Target, the protein required for attachment to host cells from Desulfobulbaceae (possibly a single domain of it): MNIYLYAVNDTPRVEKLAASIGPIAGAQVIRLGEDFTFDRCHNRGMRNDDIFVLVLDGVAELKRFLNNKELLADFRLVILLADNSQQMAVQAHALMPRFISHLDRDIDEIICVFERMIRFCGRSER

Starting nanobody: QVQLQESGGGLVQAGGSLRLSCAASGSLSDPYSMGWYRQAPGKQREFVAISSSTYNLEAGSVKGRFTISRDNAKNTVYLQMNSLEPEDTAVYYCNVQEIFGGYWGQGTQVTVSA

Backbone model:
């Protein structure tokens, strides 16, 4: 199972998140940057039970994904917001994420959610 | 399997009110959210409101006219819609998102006449 981690900025929180998810059994973290395209993910064999994680710093990045939301509809979407504003959270719900949280939240709580998602996906892979 | 039962739609005159309900049956895994999306004829489905364990949010387009609430004991979400306008006419869909799955109701029609 793959976990696609999109983050434009490789902040210490993003690096800690990637390092904490990577050891979870049955998961592989694939880092995506600003040069990400949906064609590259589809060419790499992206699957419906894979997890797509969006670390969003602002509205411009969110708009990029809103303009392509049909391409995300088949994936288990997680959104982590760097901005605490309710306006950003409202707009992010248009992407229909399975889980949305703020990046400054206790990272152990976020990792617990990923452990549960990965364990379920490993049991239903077919 | 989570099943969703929606109710409360109908025909109302502009300025009127309706209250939508959506009851979820089955087991939901925390964290989860319950909310509402709507789709008008010829338009894409749009976000209306969501209730999570930590917050309630309504879309800016409903500008405090709509209020979401949730009864966790009944696994039921409510949408109180006040000061309805003809542009609120749409099919309203209940949505539940949890870490294991996303679920949609069949939709309930809301029609607001001038």

The site combined two helical stretches of the target, Q86 to H93 and C112 to F120, with the loop and strand around M96, R98 and F99. The binder's CDR2 and framework covered the first stretch, while CDR1 and CDR3 reached the second. Numbering is sequential along each chain and follows no antibody scheme. All structures and binding outcomes here were computed, and none was measured.

## Design 1: S29, L57, F100

With S29->F, L57->E and F100->G, the binder was predicted to bind far more weakly than the starting design, which stayed the running best. Binder L57 had rested on target Q86, A89 and V90, F100 had lain against target F120, and S29 had grazed target R116. The variant could not be placed reliably, so its contacts were unknown. A charge on the largely nonpolar A89/V90 patch was a plausible cost, but the substitutions were not separated.

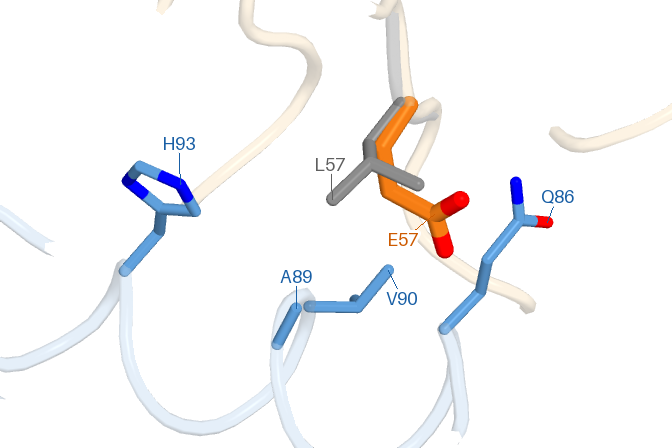
L57->E laid onto the earlier pose near target Q86, A89, V90 and H93, with the old side chain gray, the new one orange and target residues blue. The close-ups each come from a single predicted structure, whose polar contacts are dashed; the text follows the consensus of the predictions, so the two can differ.

## Design 2: D30, I50

For D30->W with I50->N, the predicted binding verdict was an improvement, and both were carried forward. Binder W30 kept the backbone hydrogen bond that D30 had made to target R116, and spread its ring over E109, C112, V113 and R116. N50 sat against target H93, as isoleucine had. Binder Y55 lost its hydrogen bond to H93 but reached target H102. The added helix coverage offered a likely explanation, although neither substitution was tried alone.

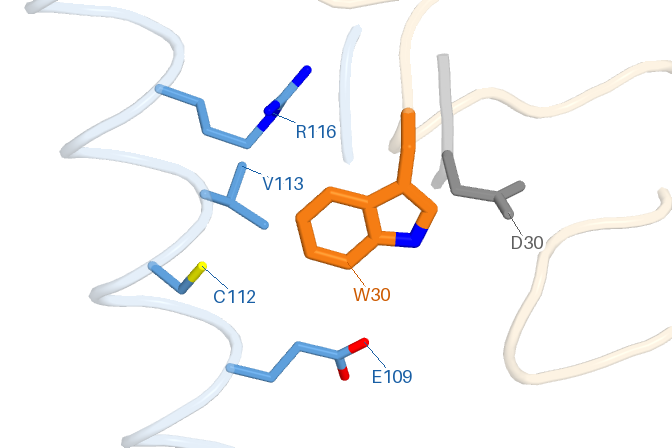
D30->W beside target E109, C112, V113 and R116.

## Design 3: S53

The S53->D variant was judged better in predicted binding and became the running best. Binder S53 had brushed target E109, whereas D53 lay lightly against target R105, and binder W30 let go of E109. The direct contact was slight, but attraction between the new carboxylate and the arginine may have helped.

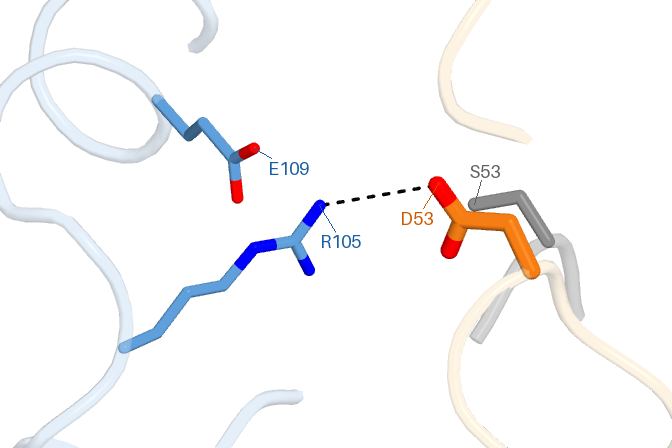
S53->D near target R105 and E109.

## Design 4: L57, A59

L57->M with A59->W came out worse than the running best in predicted binding and was dropped. Binder M57 left the target's Q86/A89/V90 patch and only skimmed H102 and R105. W59 pressed against target A89, H93 and I100, where alanine had just reached V90. Hydrogen bonds from binder K63 to target Q86 and from the binder's E98 backbone to target R98 disappeared. The tryptophan may have displaced a well-seated CDR2.

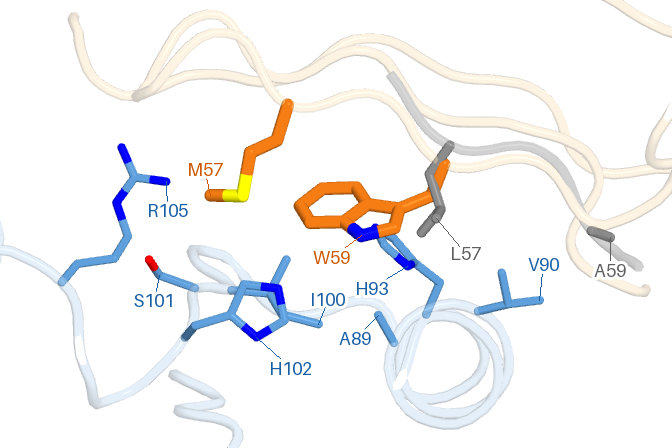
L57->M and A59->W near target A89, V90, H93, I100 and H102, with the old binder laid onto the new pose.

## Design 5: S52, E98, F100

The variant with S52->T, E98->D and F100->Q was expected to bind more tightly, and all three substitutions entered the running best. Binder T52 made light contact with target H93 and I100, where serine had made no steady contact. D98 only grazed target R98, without the backbone hydrogen bond of E98. Q100 traded the aromatic contact with target F120 for a faint touch on R98 and F120. These contacts did not explain the gain, but they suggested that F100 was dispensable.

In this model, binder D53 formed a salt bridge with target R105, and binder Y55 was hydrogen bonded to target H93.

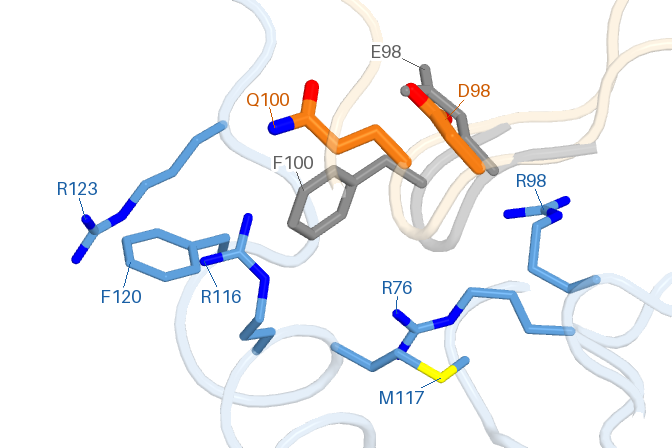
F100->Q and E98->D near target R76, R98, R116 and F120.

## Design 6: S27, Y55, G102

Given S27->P, Y55->N and G102->Q, predicted affinity fell sharply, and the set was discarded. Binder Y55 had bonded to target H93 and leaned on H102, but the shorter N55 held neither. Position 27 stayed clear of the target, and position 102 shifted its light contact from target R98 to M96. Binder Q97 also lost its hold on target P97 and R98, despite new contacts from binder W30 and I99. Removing the tyrosine was a likely contributor, though it was not isolated.

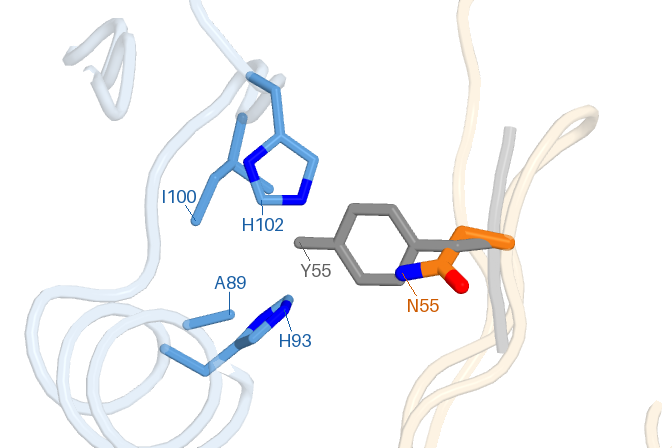
Y55->N near target A89, H93, I100 and H102.

## Design 7: T54, G101

The binder carrying T54->F and G101->N was predicted to bind more weakly and was not kept. Binder T54 had just reached target R105, while F54 lay against both F99 and R105. However, the salt bridge from binder D53 to R105 was lost, as were binder Y55's contact with target H102 and W30's with V113. N101, like glycine, only brushed target R98. The ring may have occupied space that the salt bridge needed.

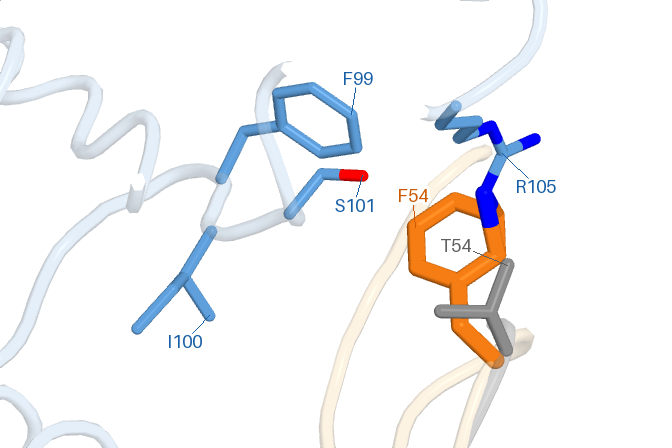
T54->F beside target F99, I100 and R105.

## Design 8: T52

For T52->F, the predicted verdict was much weaker binding, so threonine stayed. Binder F52 settled against target F99, in place of threonine's light touch on H93 and I100. Binder Y55 lost its hold on target H93 and H102, and Q97 no longer lay along target R98. The position appeared too confined for a ring, which probably pushed CDR2 out of place.

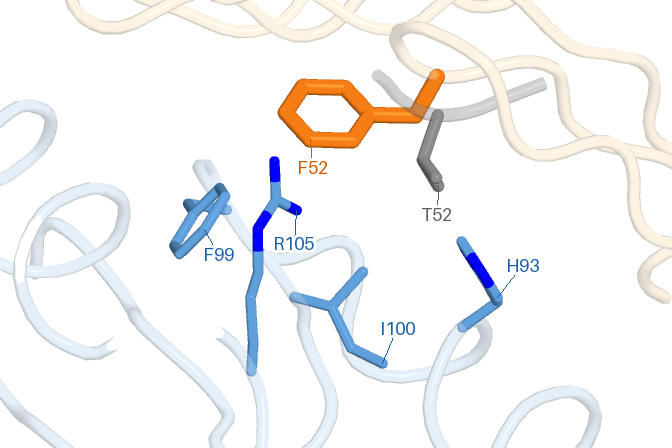
T52->F among target H93, F99, I100 and R105.

## Design 9: N50

The N50->L variant was judged far worse than the running best in predicted binding and was dropped. Both side chains lay against target H93, but with leucine, binder Y37 lost its hydrogen bond to the H93 backbone. Binder Q97 gave up its hydrogen bond to target R98 and turned to the backbone of M96 and P97. Since leucine is close to asparagine in size, polarity or shape probably mattered here.

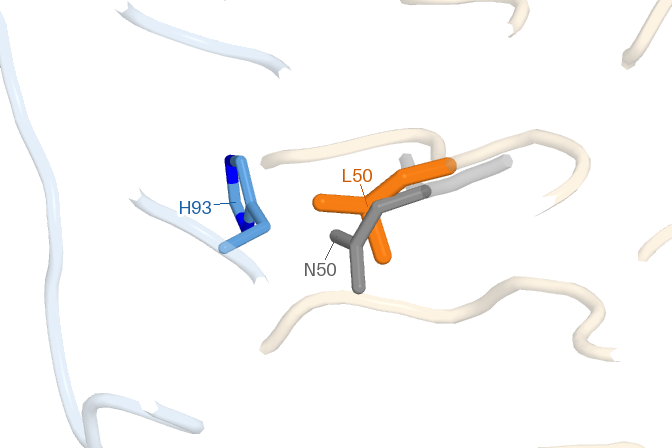
N50->L against target H93.

## Design 10: W30, P31, G101

W30->E, P31->W and G101->T together came out about level with the running best in predicted binding, and were not adopted. Binder E30 made a salt bridge to target R116, replacing tryptophan's contacts with V113 and R116. W31 kept proline's contacts with target F99 and V113 and extended to C112 and R116. T101 still only grazed target R98, while binder Q100 gained hydrogen bonds to target R76, R98 and R116. The new tryptophan may have taken over the helix coverage of the old one.

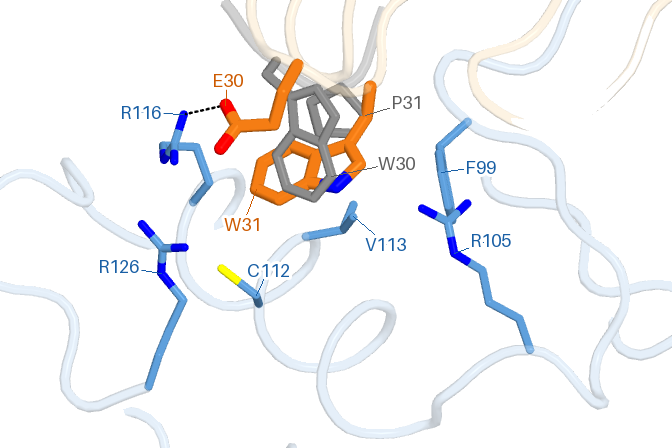
P31->W and W30->E near target F99, C112, V113 and R116.

## Design 11: T54, G101

The variant with T54->W and G101->W was expected to bind less tightly and was set aside. Binder W54 went beyond threonine's light contact to cover target F99 and R105, while W101 stayed at the fringe of target R98. As in design 7, the binder's D53, Y55 and W30 lost contacts with target R105, H102 and V113, respectively. The repeated pattern pointed to bulk at position 54, although position 101 changed both times.

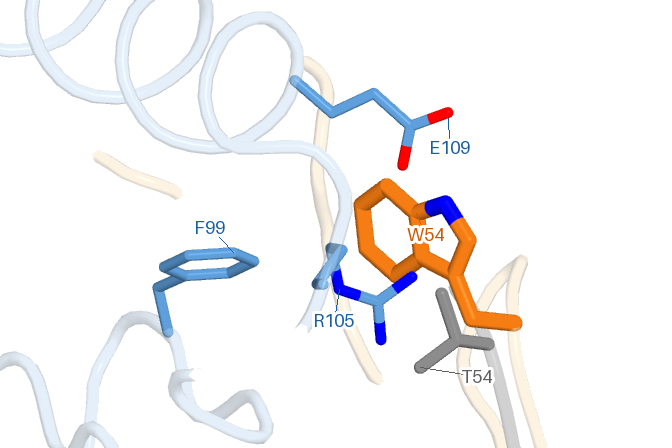
T54->W near target F99, R105 and E109.

## Design 12: G101

With G101->A, predicted affinity stayed about the same, and glycine was retained. Either residue made only glancing contact with target R98. Binder W30 slipped off target V113 at no evident cost, so that loss alone probably did not explain designs 7 and 11.

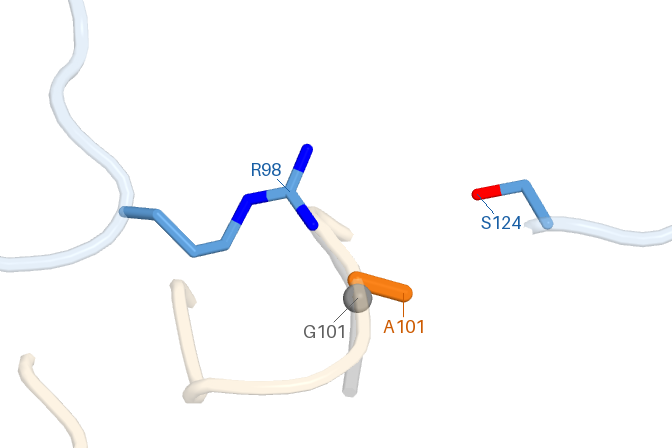
G101->A near target R98 and S124.

## Design 13: S29

The S29->L binder was predicted to bind about as strongly as the running best, which was left unchanged. Binder S29 had grazed target R116, whereas L29 reached F120. Leucine suits an aromatic neighbor, but this contact may have been too peripheral to matter.

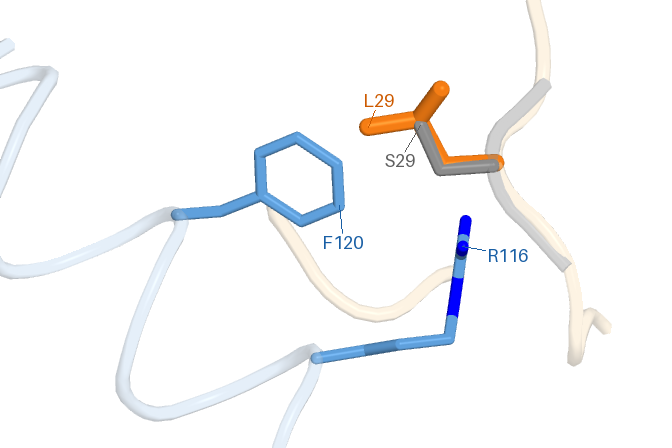
S29->L beside target R116 and F120.

## Design 14: Q97, G101, G102

For Q97->L, G101->P and G102->R, the predicted verdict was much weaker binding, and none was kept. Binder Q97 had lain along target P97 and R98 and hydrogen bonded to R98. Leucine could not make that bond and only brushed H93, P97 and R98. P101 stayed marginal, and R102 moved from the edge of target R98 onto M96. Binder W30 lost target V113 and R116, and Y55 lost its bond to H93. Both the missing amide and a CDR3 stiffened by losing its glycines were plausible causes.

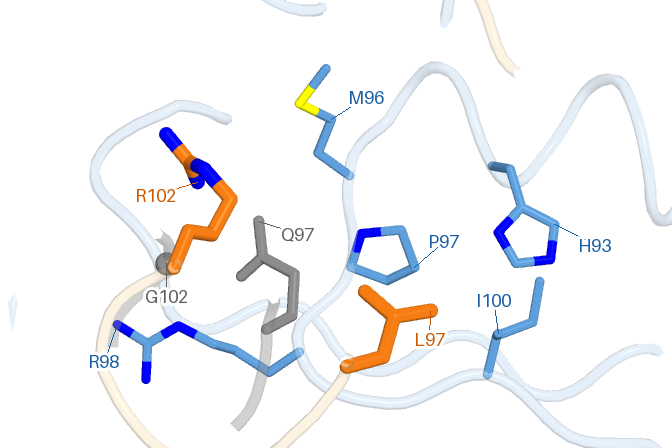
Q97->L and G102->R near target H93, M96, P97 and R98.

## Design 15: I99

The I99->W variant was judged worse in predicted binding, so isoleucine stayed. Binder W99 kept the contacts with target R116 and M117, reached F120 and added a backbone hydrogen bond to R98. Meanwhile, binder W30 moved off target V113 and R116 toward E109, and Q97 lost target P97. The larger ring seemed to gain its contacts by crowding CDR1 on the same helix.

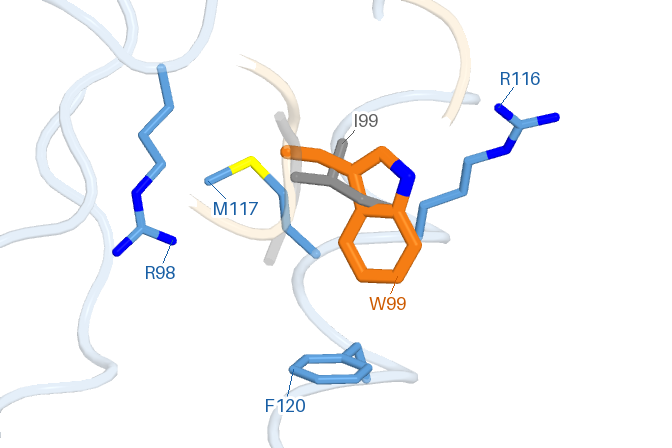
I99->W among target R98, R116, M117 and F120.

## Design 16: N50

N50->F came out worse than the running best in predicted binding and was dropped. Binder F50 still lay against target H93, but binder Q97 lost its contacts with target P97 and R98, including the hydrogen bond. New backbone bonds from binder I99 and Q100 to R98 did not appear to compensate. Phenylalanine cost less than leucine had, which suggested that losing the polar amide mattered more than size.

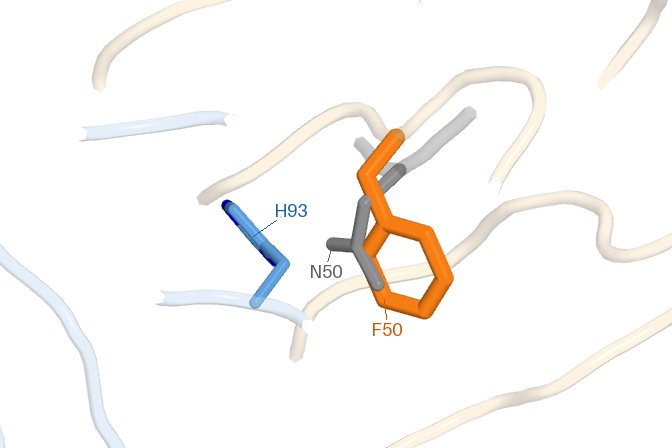
N50->F against target H93.

## Design 17: G101

The G101->E variant was expected to bind about as well as the running best and was not adopted. Despite its complementary charge, binder E101 only skimmed target R98, as glycine had. Binder Q100 gained hydrogen bonds to target R76 and R98, and W30 lost V113, with no clear net effect.

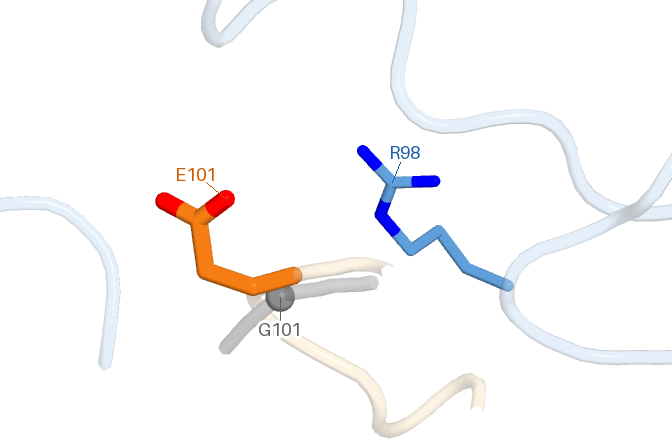
G101->E near target R98.

## Final design

Design 5 was the best overall, carrying D30->W, I50->N, S52->T, S53->D, E98->D and F100->Q. It was predicted to bind far better than the start, with a confidently modelled interface.

Final sequence: QVQLQESGGGLVQAGGSLRLSCAASGSLSWPYSMGWYRQAPGKQREFVANSTDTYNLEAGSVKGRFTISRDNAKNTVYLQMNSLEPEDTAVYYCNVQDIQGGYWGQGTQVTVSA

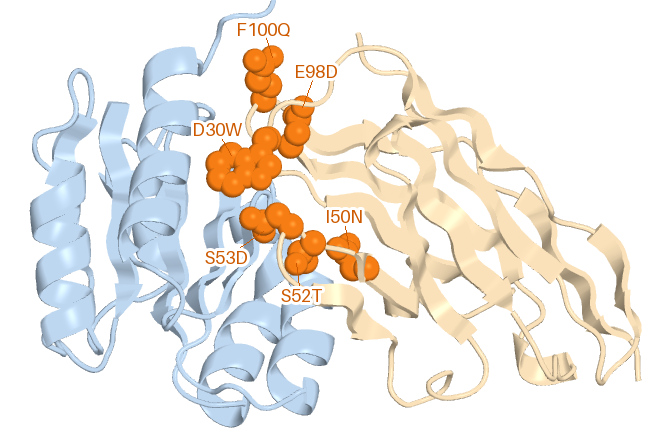
The whole final complex, with the target pale blue, the binder pale orange and side chains that differ from the start as orange spheres.

The predictions favored nonpolar cover on both target helices. Binder W30, P31 and I99 covered target F99, V113, R116 and M117, and the tryptophan could sit at 31 instead when paired with E30. Binder F47 and L57 covered the Q86 to H93 stretch, with Y37 and W104 on target M96.

Around target H93, the models preferred polar side chains: asparagine at binder position 50, and tyrosines at 37 and 55 for hydrogen bonding. The target's arginines were best met by an aspartate at 53 for R105 and a glutamine at 97 for R98, while binder K63 bonded to target Q86. Positions 29 and 101 tolerated some change without a predicted gain, and position 100 did not need a ring.

The predictions argued against leucine or phenylalanine at 50, phenylalanine at 52 and tryptophan at 99. From combined substitutions only, they also argued against large rings at 54 or 59 and against replacing Y55, L57, Q97 or G102. Added bulk was generally disfavored where it disturbed the neighboring contacts with target H93, R98, R105 or R116.